Engineer: The target is a cupin domain-containing protein from Microbacteriaceae, possibly one domain of it: MKTVITAETADGRSIVAREERPIELVASGFPQFGNVPLDASDGPIPLPNDGTRHRNPSFFPPAGGYRFFLLRIDPQNNEPTEPPSVDQWAEAEAMFPGLFSGYGDDGLERTDTVDFGYVVEGSATLVLGDGSETRLEAGDAFVQNGTRHRWYNPGDAPATLVIVITGQPRG

The starting nanobody, numbered sequentially like the target, is: EVQLVESGGGLVQAGGSLGLSCSASGLTGSFYITGWYRQAPGKQREFVARITVFGSTDYADTVKGRFTISRDNAKNTVYLQMNSLKPEDTAVYYCSSLWGIGPRYWGQGTLVTVSS

Predicted structure:
Amino acid sequence: MKTVITAETADGRSIVAREERPIELVASGFPQFGNVPLDASDGPIPLPNDGTRHRNPSFFPPAGGYRFFLLRIDPQNNEPTEPPSVDQWAEAEAMFPGLFSGYGDDGLERTDTVDFGYVVEGSATLVLGDGSETRLEAGDAFVQNGTRHRWYNPGDAPATLVIVITGQPRG
Amino acid sequence: EVQLVESGGGLVQAGGSLGLSCSASGLTGSFYITGWYRQAPGKQREFVARITVFGSTDYADTVKGRFTISRDNAKNTVYLQMNSLKPEDTAVYYCSSLWGIGPRYWGQGTLVTVSS
């Protein structure tokens, strides 16, 4: 799969700035997921004139920013039986700064974002703070409005989600 | 089997200080979050403080400025330094740890009594 990223040059030409293949970034020792960054911006439009991907200091965007990524959720029977080592936590934080910062006492997470997503392949279950579970299958879409949640995959095949998360102030 | 053990509880005068510790055993890894919770007689258990494996901290408003949480990764131990103690701080203090999608663990609790 490729990602086509467009830009506008300093002299106003519309171009394809780059074409990229996703690099799967799965931190060792973590539960069965992989975040594959596709694009991101924290700033206003126009984006960098040459379409250059800038480095983001955090996985989650500030208000007005966005992140675009693939999320792979492997079957739950691949879950590790022990927590990661300190070094494995440090590796994951370096790959995804702040990814785990939203975890609460119930093992669910909440972030100051609205998440728009679509299930490309497989199925996954969305668990909310009220205990409800909603199964999503390939072809299903979701809008996750900053609610306390987690994902898991009770099936036997990987699920692939495409997600855009947008930073929002919390009221 | 994973065990969390609290120590350091006891009787202390109002305005005094007390240090608690929470040691984890039965595992080779480290929890993402370790925290302190407390339960006074007749009350629900409430959050006190938490620290991540990276050292980021969060505190309940009622203890900010008085309590300090810290950790020693080499000893797999988390500490709660409690200063300027008030009678309202009297409770059983529980250590709790979580590592993402794994189970949450609780210690047995240690009693802190703050007298007049």

Analyst: Every structure and effect on binding here is a computational prediction, not a measurement.

Engineer: Is Ser30Gly/Tyr32Val/Leu98Ile in the binder bad news for binding?

Analyst: Yes, predicted binding weakens. In CDR1, Ser30 hydrogen-bonds through its backbone to target Pro84 and Trp89, while Tyr32 lies against target Trp89 and Phe100. CDR3's Leu98 touches target Gly107. The new design has no reliable placement, and the three effects can't be separated.

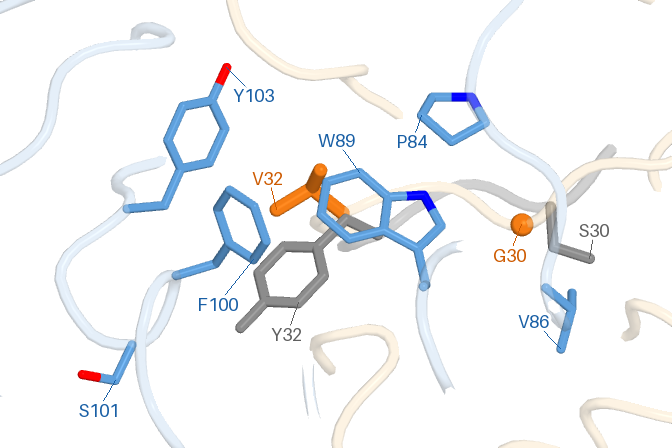
Ser30Gly/Tyr32Val near target Pro84, Trp89 and Phe100, with old side chains gray, new ones orange and target residues blue. The close-ups each come from a single predicted structure, whose polar contacts are dashed; some don't hold up in repeat predictions, and the text doesn't count them.

Engineer: I only have budget for improvements. Does Arg104Val qualify?

Analyst: It qualifies; predicted binding rises, and this becomes the parent sequence. CDR3's Arg104 contacts target Asp105 and hydrogen-bonds to its backbone, whereas valine rests against target Asp106. Binder Trp99 also trades target Pro84 for Thr81. The contacts don't clearly explain the gain.

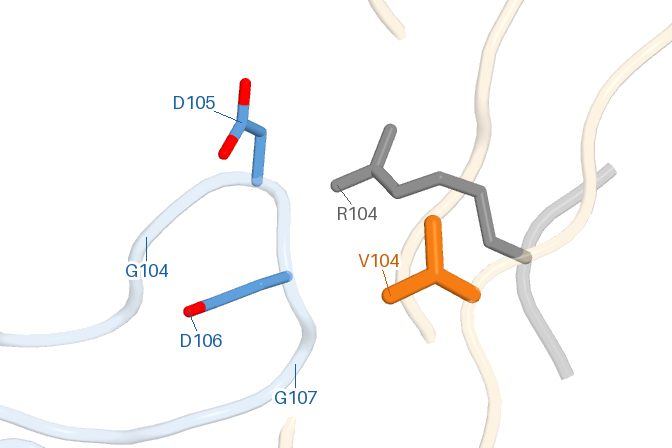
Arg104Val beside target Asp105 and Asp106.

Engineer: Does Ser30Thr tend to improve or spoil binding?

Analyst: It seems to do neither in the prediction, so the parent sequence stays. Threonine keeps both backbone hydrogen bonds and adds contact with target Val86. A few contacts appear elsewhere too, without evident benefit. This position probably works mainly through its backbone.

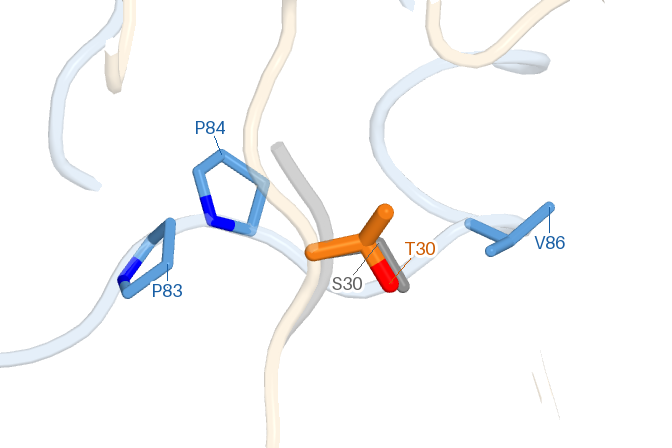
Ser30Thr beside target Pro84 and Val86.

Engineer: How would binding shift with Gly29Phe/Leu98Ile/Ile101Leu?

Analyst: It would likely weaken sharply. CDR1's Gly29 skims the target loop from Glu82 to Ser85, while Leu98 and Ile101 meet target Gly107 and Tyr103. No dependable complex emerges afterward. Phenylalanine adds by far the most bulk, but this design doesn't isolate it.

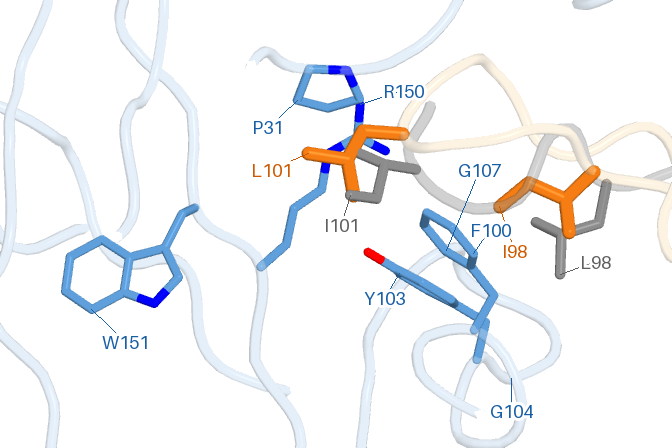
Leu98Ile/Ile101Leu near target Tyr103 and Gly107.

Engineer: Any binding penalty from Thr28Ile/Phe54Tyr/Pro103Tyr?

Analyst: Yes, a large predicted penalty. CDR1's Thr28 hydrogen-bonds to target Glu82, CDR2's Phe54 leans on target Trp89 and Glu93, and CDR3's Pro103 has no lasting contact. Docking becomes uncertain. Isoleucine lacks threonine's hydroxyl, a plausible cost, though either tyrosine could contribute.

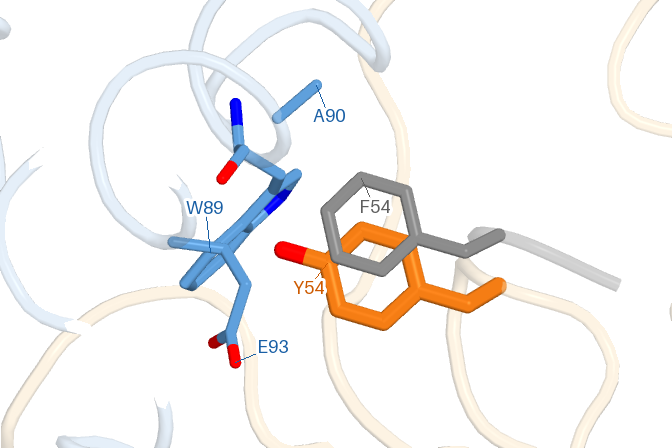
Phe54Tyr beside target Trp89, Ala90 and Glu93.

Engineer: I'm worried Val53Thr might wreck binding. Should I be?

Analyst: Yes, binding is predicted to worsen greatly. CDR2's Val53 sits against target Trp89, and with threonine the binder finds no convincing position. The two side chains have similar shapes, so the likely problem is putting a hydroxyl where a methyl meets the aromatic ring.

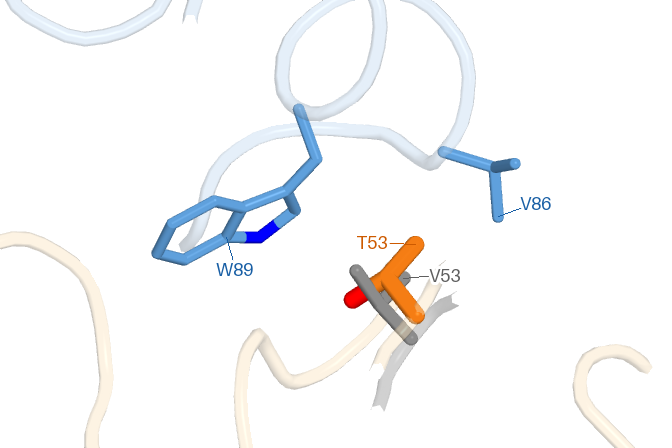
Val53Thr beside target Val86 and Trp89.

Engineer: Is Tyr32Val alone bad news?

Analyst: Yes, modelled binding drops. Valine still touches target Trp89 and Phe100, but presumably covers those rings less fully than tyrosine. This substitution could account for the first design's decline.

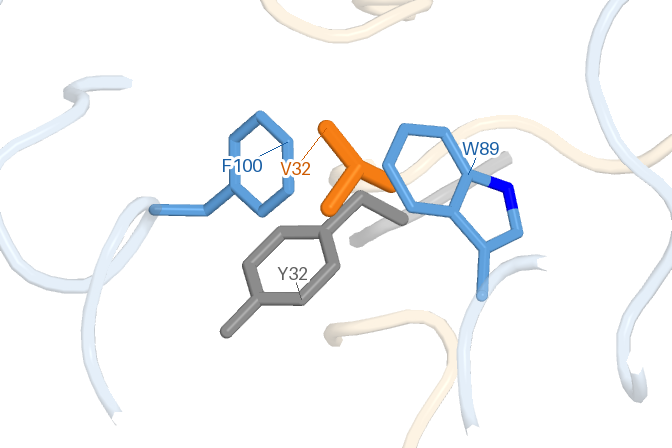
Tyr32Val beside target Trp89 and Phe100.

Engineer: Does Gly29Phe alone qualify for my budget?

Analyst: It doesn't; predicted binding falls steeply. Glycine only grazes target Glu82 through Ser85, yet replacing it leaves no credible docking. There may be no room for a ring, or CDR1 may need glycine's backbone freedom. This substitution would suffice to explain the fourth design's result.

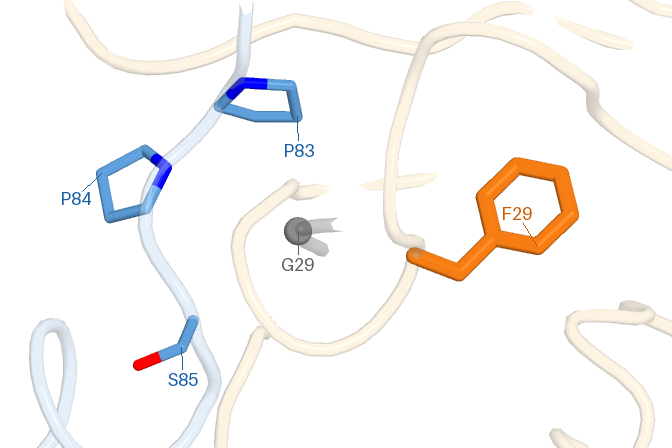
Gly29Phe, laid onto the parent sequence's pose, near target Pro83, Pro84 and Ser85.

Engineer: Does Thr28Ser/Gly29Ile/Gly100Ser improve or spoil binding?

Analyst: It's predicted to spoil it badly. Thr28 bonds to target Glu82, Gly29 borders the same loop, and CDR3's Gly100 brushes target Trp89 and Tyr103. The new arrangement is too uncertain to read. Bulk at position 29 is again suspect, but the serines can't be cleared.

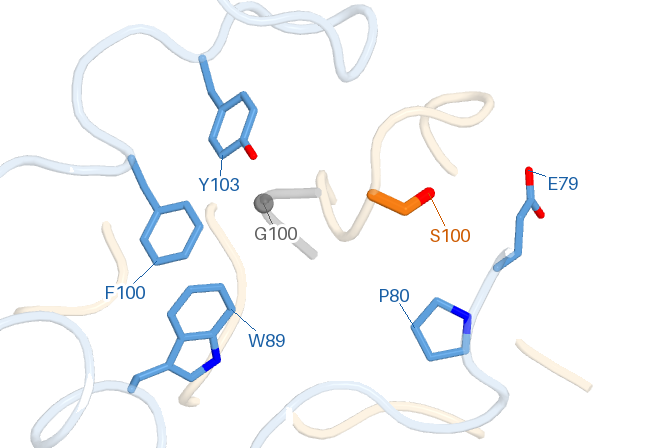
Gly100Ser, laid onto the parent sequence's pose, near target Trp89, Phe100 and Tyr103.

Engineer: How would binding shift with Tyr32Asp?

Analyst: It would likely weaken a great deal. Tyrosine's contacts with target Trp89 and Phe100 give way to no trustworthy placement. Valine is at least hydrophobic, whereas aspartate probably both loses ring coverage and brings a charge into a nonpolar patch.

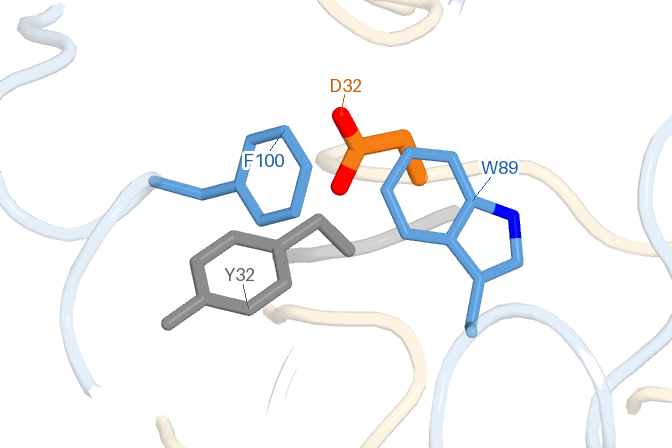
Tyr32Asp beside target Trp89 and Phe100.

Engineer: Any penalty from Gly100Pro?

Analyst: None; it's a predicted bonus, and this becomes the parent sequence. Where glycine hardly reaches the target, proline nestles against its Trp89, Phe100 and Tyr103, with a backbone hydrogen bond to Tyr103. Binder Ile101 moves from target Tyr103 to Glu79. Proline's ring probably fills space among the aromatics and may stiffen CDR3.

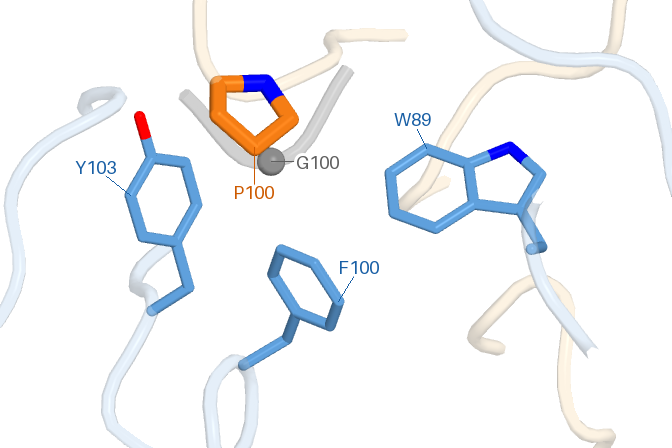
Gly100Pro among target Trp89, Phe100 and Tyr103.

Engineer: Should I worry about Gly26Phe?

Analyst: Yes, binding is predicted to worsen. CDR1's Gly26 lightly brushes target Glu82, while phenylalanine makes no consistent contact. Binder Phe31 gains target Pro83, but Ile101 loses target Glu79. The ring finds no partner and may disturb the loop's shape.

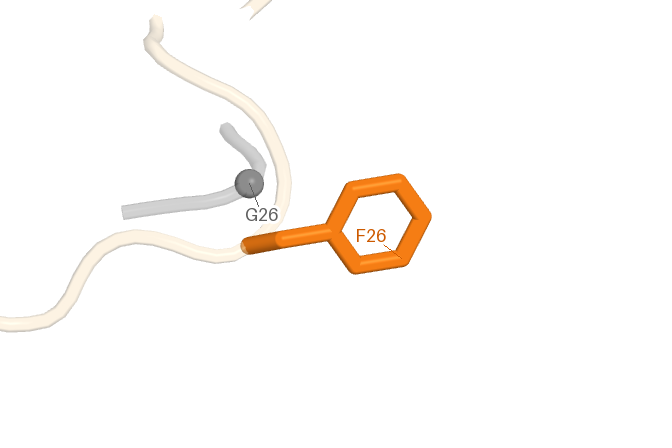
Gly26Phe, with no target residue close enough to draw.

Engineer: Is Ile33Arg/Ile101Met/Gly102Met bad news?

Analyst: No, it's good news in the prediction, and this becomes the parent sequence. In CDR1, Ile33 touches target Tyr103, whereas arginine hydrogen-bonds to the backbone of target Tyr103 and Gly104 and forms a salt bridge with Asp105. In CDR3, position 101 swaps target Phe30 and Glu79 for Phe33, and position 102, previously unengaged, picks up Glu79.

CDR2 also gains target Val86 and Ala90, although binder Tyr32 loses its hydrogen bond to target Phe100's backbone and its contact with Tyr103. Arginine suits this acidic loop, but no substitution can take sole credit.

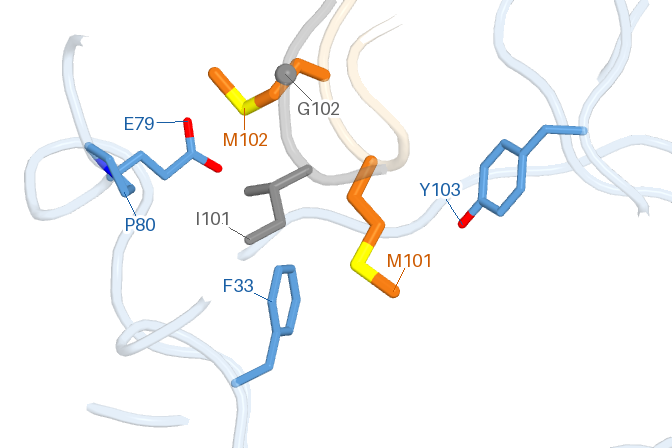
Ile101Met/Gly102Met near target Phe33 and Glu79, with the old binder laid onto the new pose.

Engineer: Does Val53Tyr qualify for my budget?

Analyst: It doesn't; computed binding plunges. Valine touches target Val86 and Trp89, but tyrosine keeps only Trp89, and neighboring binder Phe54 loses target Trp89, Ala90 and Glu93. The larger ring seems to push CDR2 off the helix. Together with the threonine result, this suggests position 53 needs to be both compact and nonpolar.

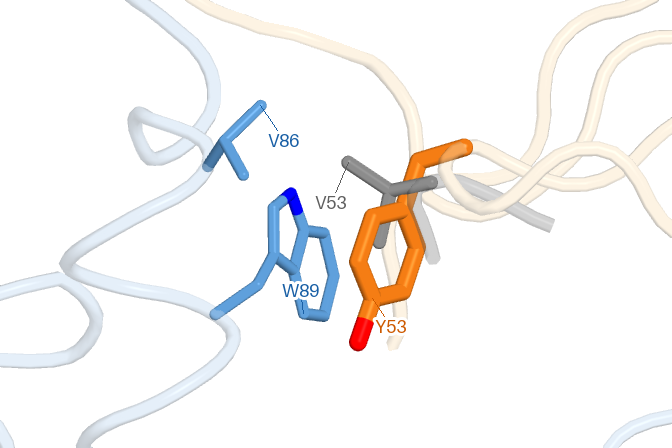
Val53Tyr beside target Val86 and Trp89.

Engineer: Does Trp99Asn improve or spoil binding?

Analyst: It tends to spoil it in the prediction. CDR3's Trp99 spans target Pro80, Glu82, Pro83, Pro84 and Trp89. Asparagine retains only Trp89, and binder Met102 loses target Glu79. A small polar side chain apparently can't replace a broad ring against these prolines.

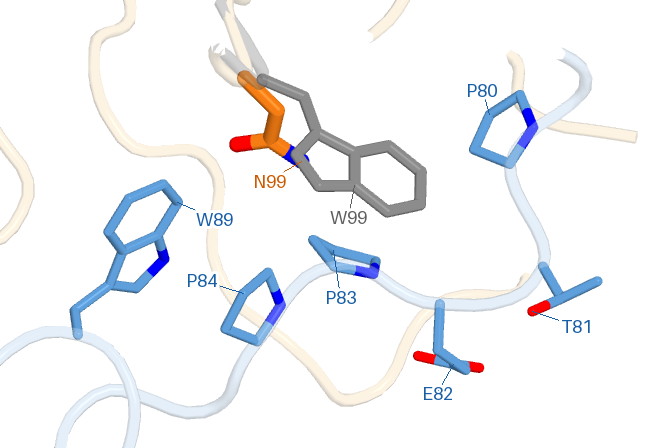
Trp99Asn near target Pro80, Pro83, Pro84 and Trp89.

Engineer: Which design comes out best overall?

Analyst: The one carrying Ile33Arg/Gly100Pro/Ile101Met/Gly102Met/Arg104Val, with a confidently modelled interface and far better predicted binding than the start: EVQLVESGGGLVQAGGSLGLSCSASGLTGSFYRTGWYRQAPGKQREFVARITVFGSTDYADTVKGRFTISRDNAKNTVYLQMNSLKPEDTAVYYCSSLWPMMPVYWGQGTLVTVSS

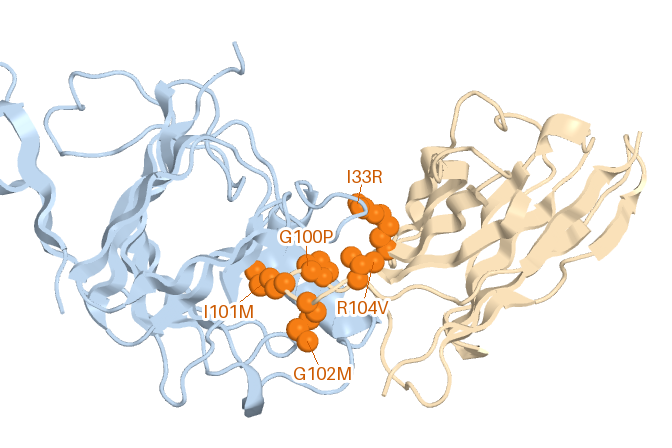
The final complex, with the target pale blue, the binder pale orange and side chains that differ from the start as orange spheres.

Engineer: What does this target want from a binder?

Analyst: The predictions favor nonpolar coverage of target Trp89 and its neighbors: an aromatic at binder position 32, compact valine at 53 and proline at 100, with Phe54 along the helix. The target's proline-rich loop is best met by broad Trp99 and a close-lying CDR1, where Thr28 bonds to target Glu82, position 29 stays glycine and position 30 takes serine or threonine.

Target Asp105 is served by binder Arg33, Arg50 and Tyr37, while position 104 does better with valine than arginine. Met101 and Met102 reach target Phe33 and Glu79, though their individual worth is unknown. The predictions disfavor bulky rings at 26, 29 and 53, a polar replacement at 53, and smaller side chains at 32 or 99, above all aspartate at 32.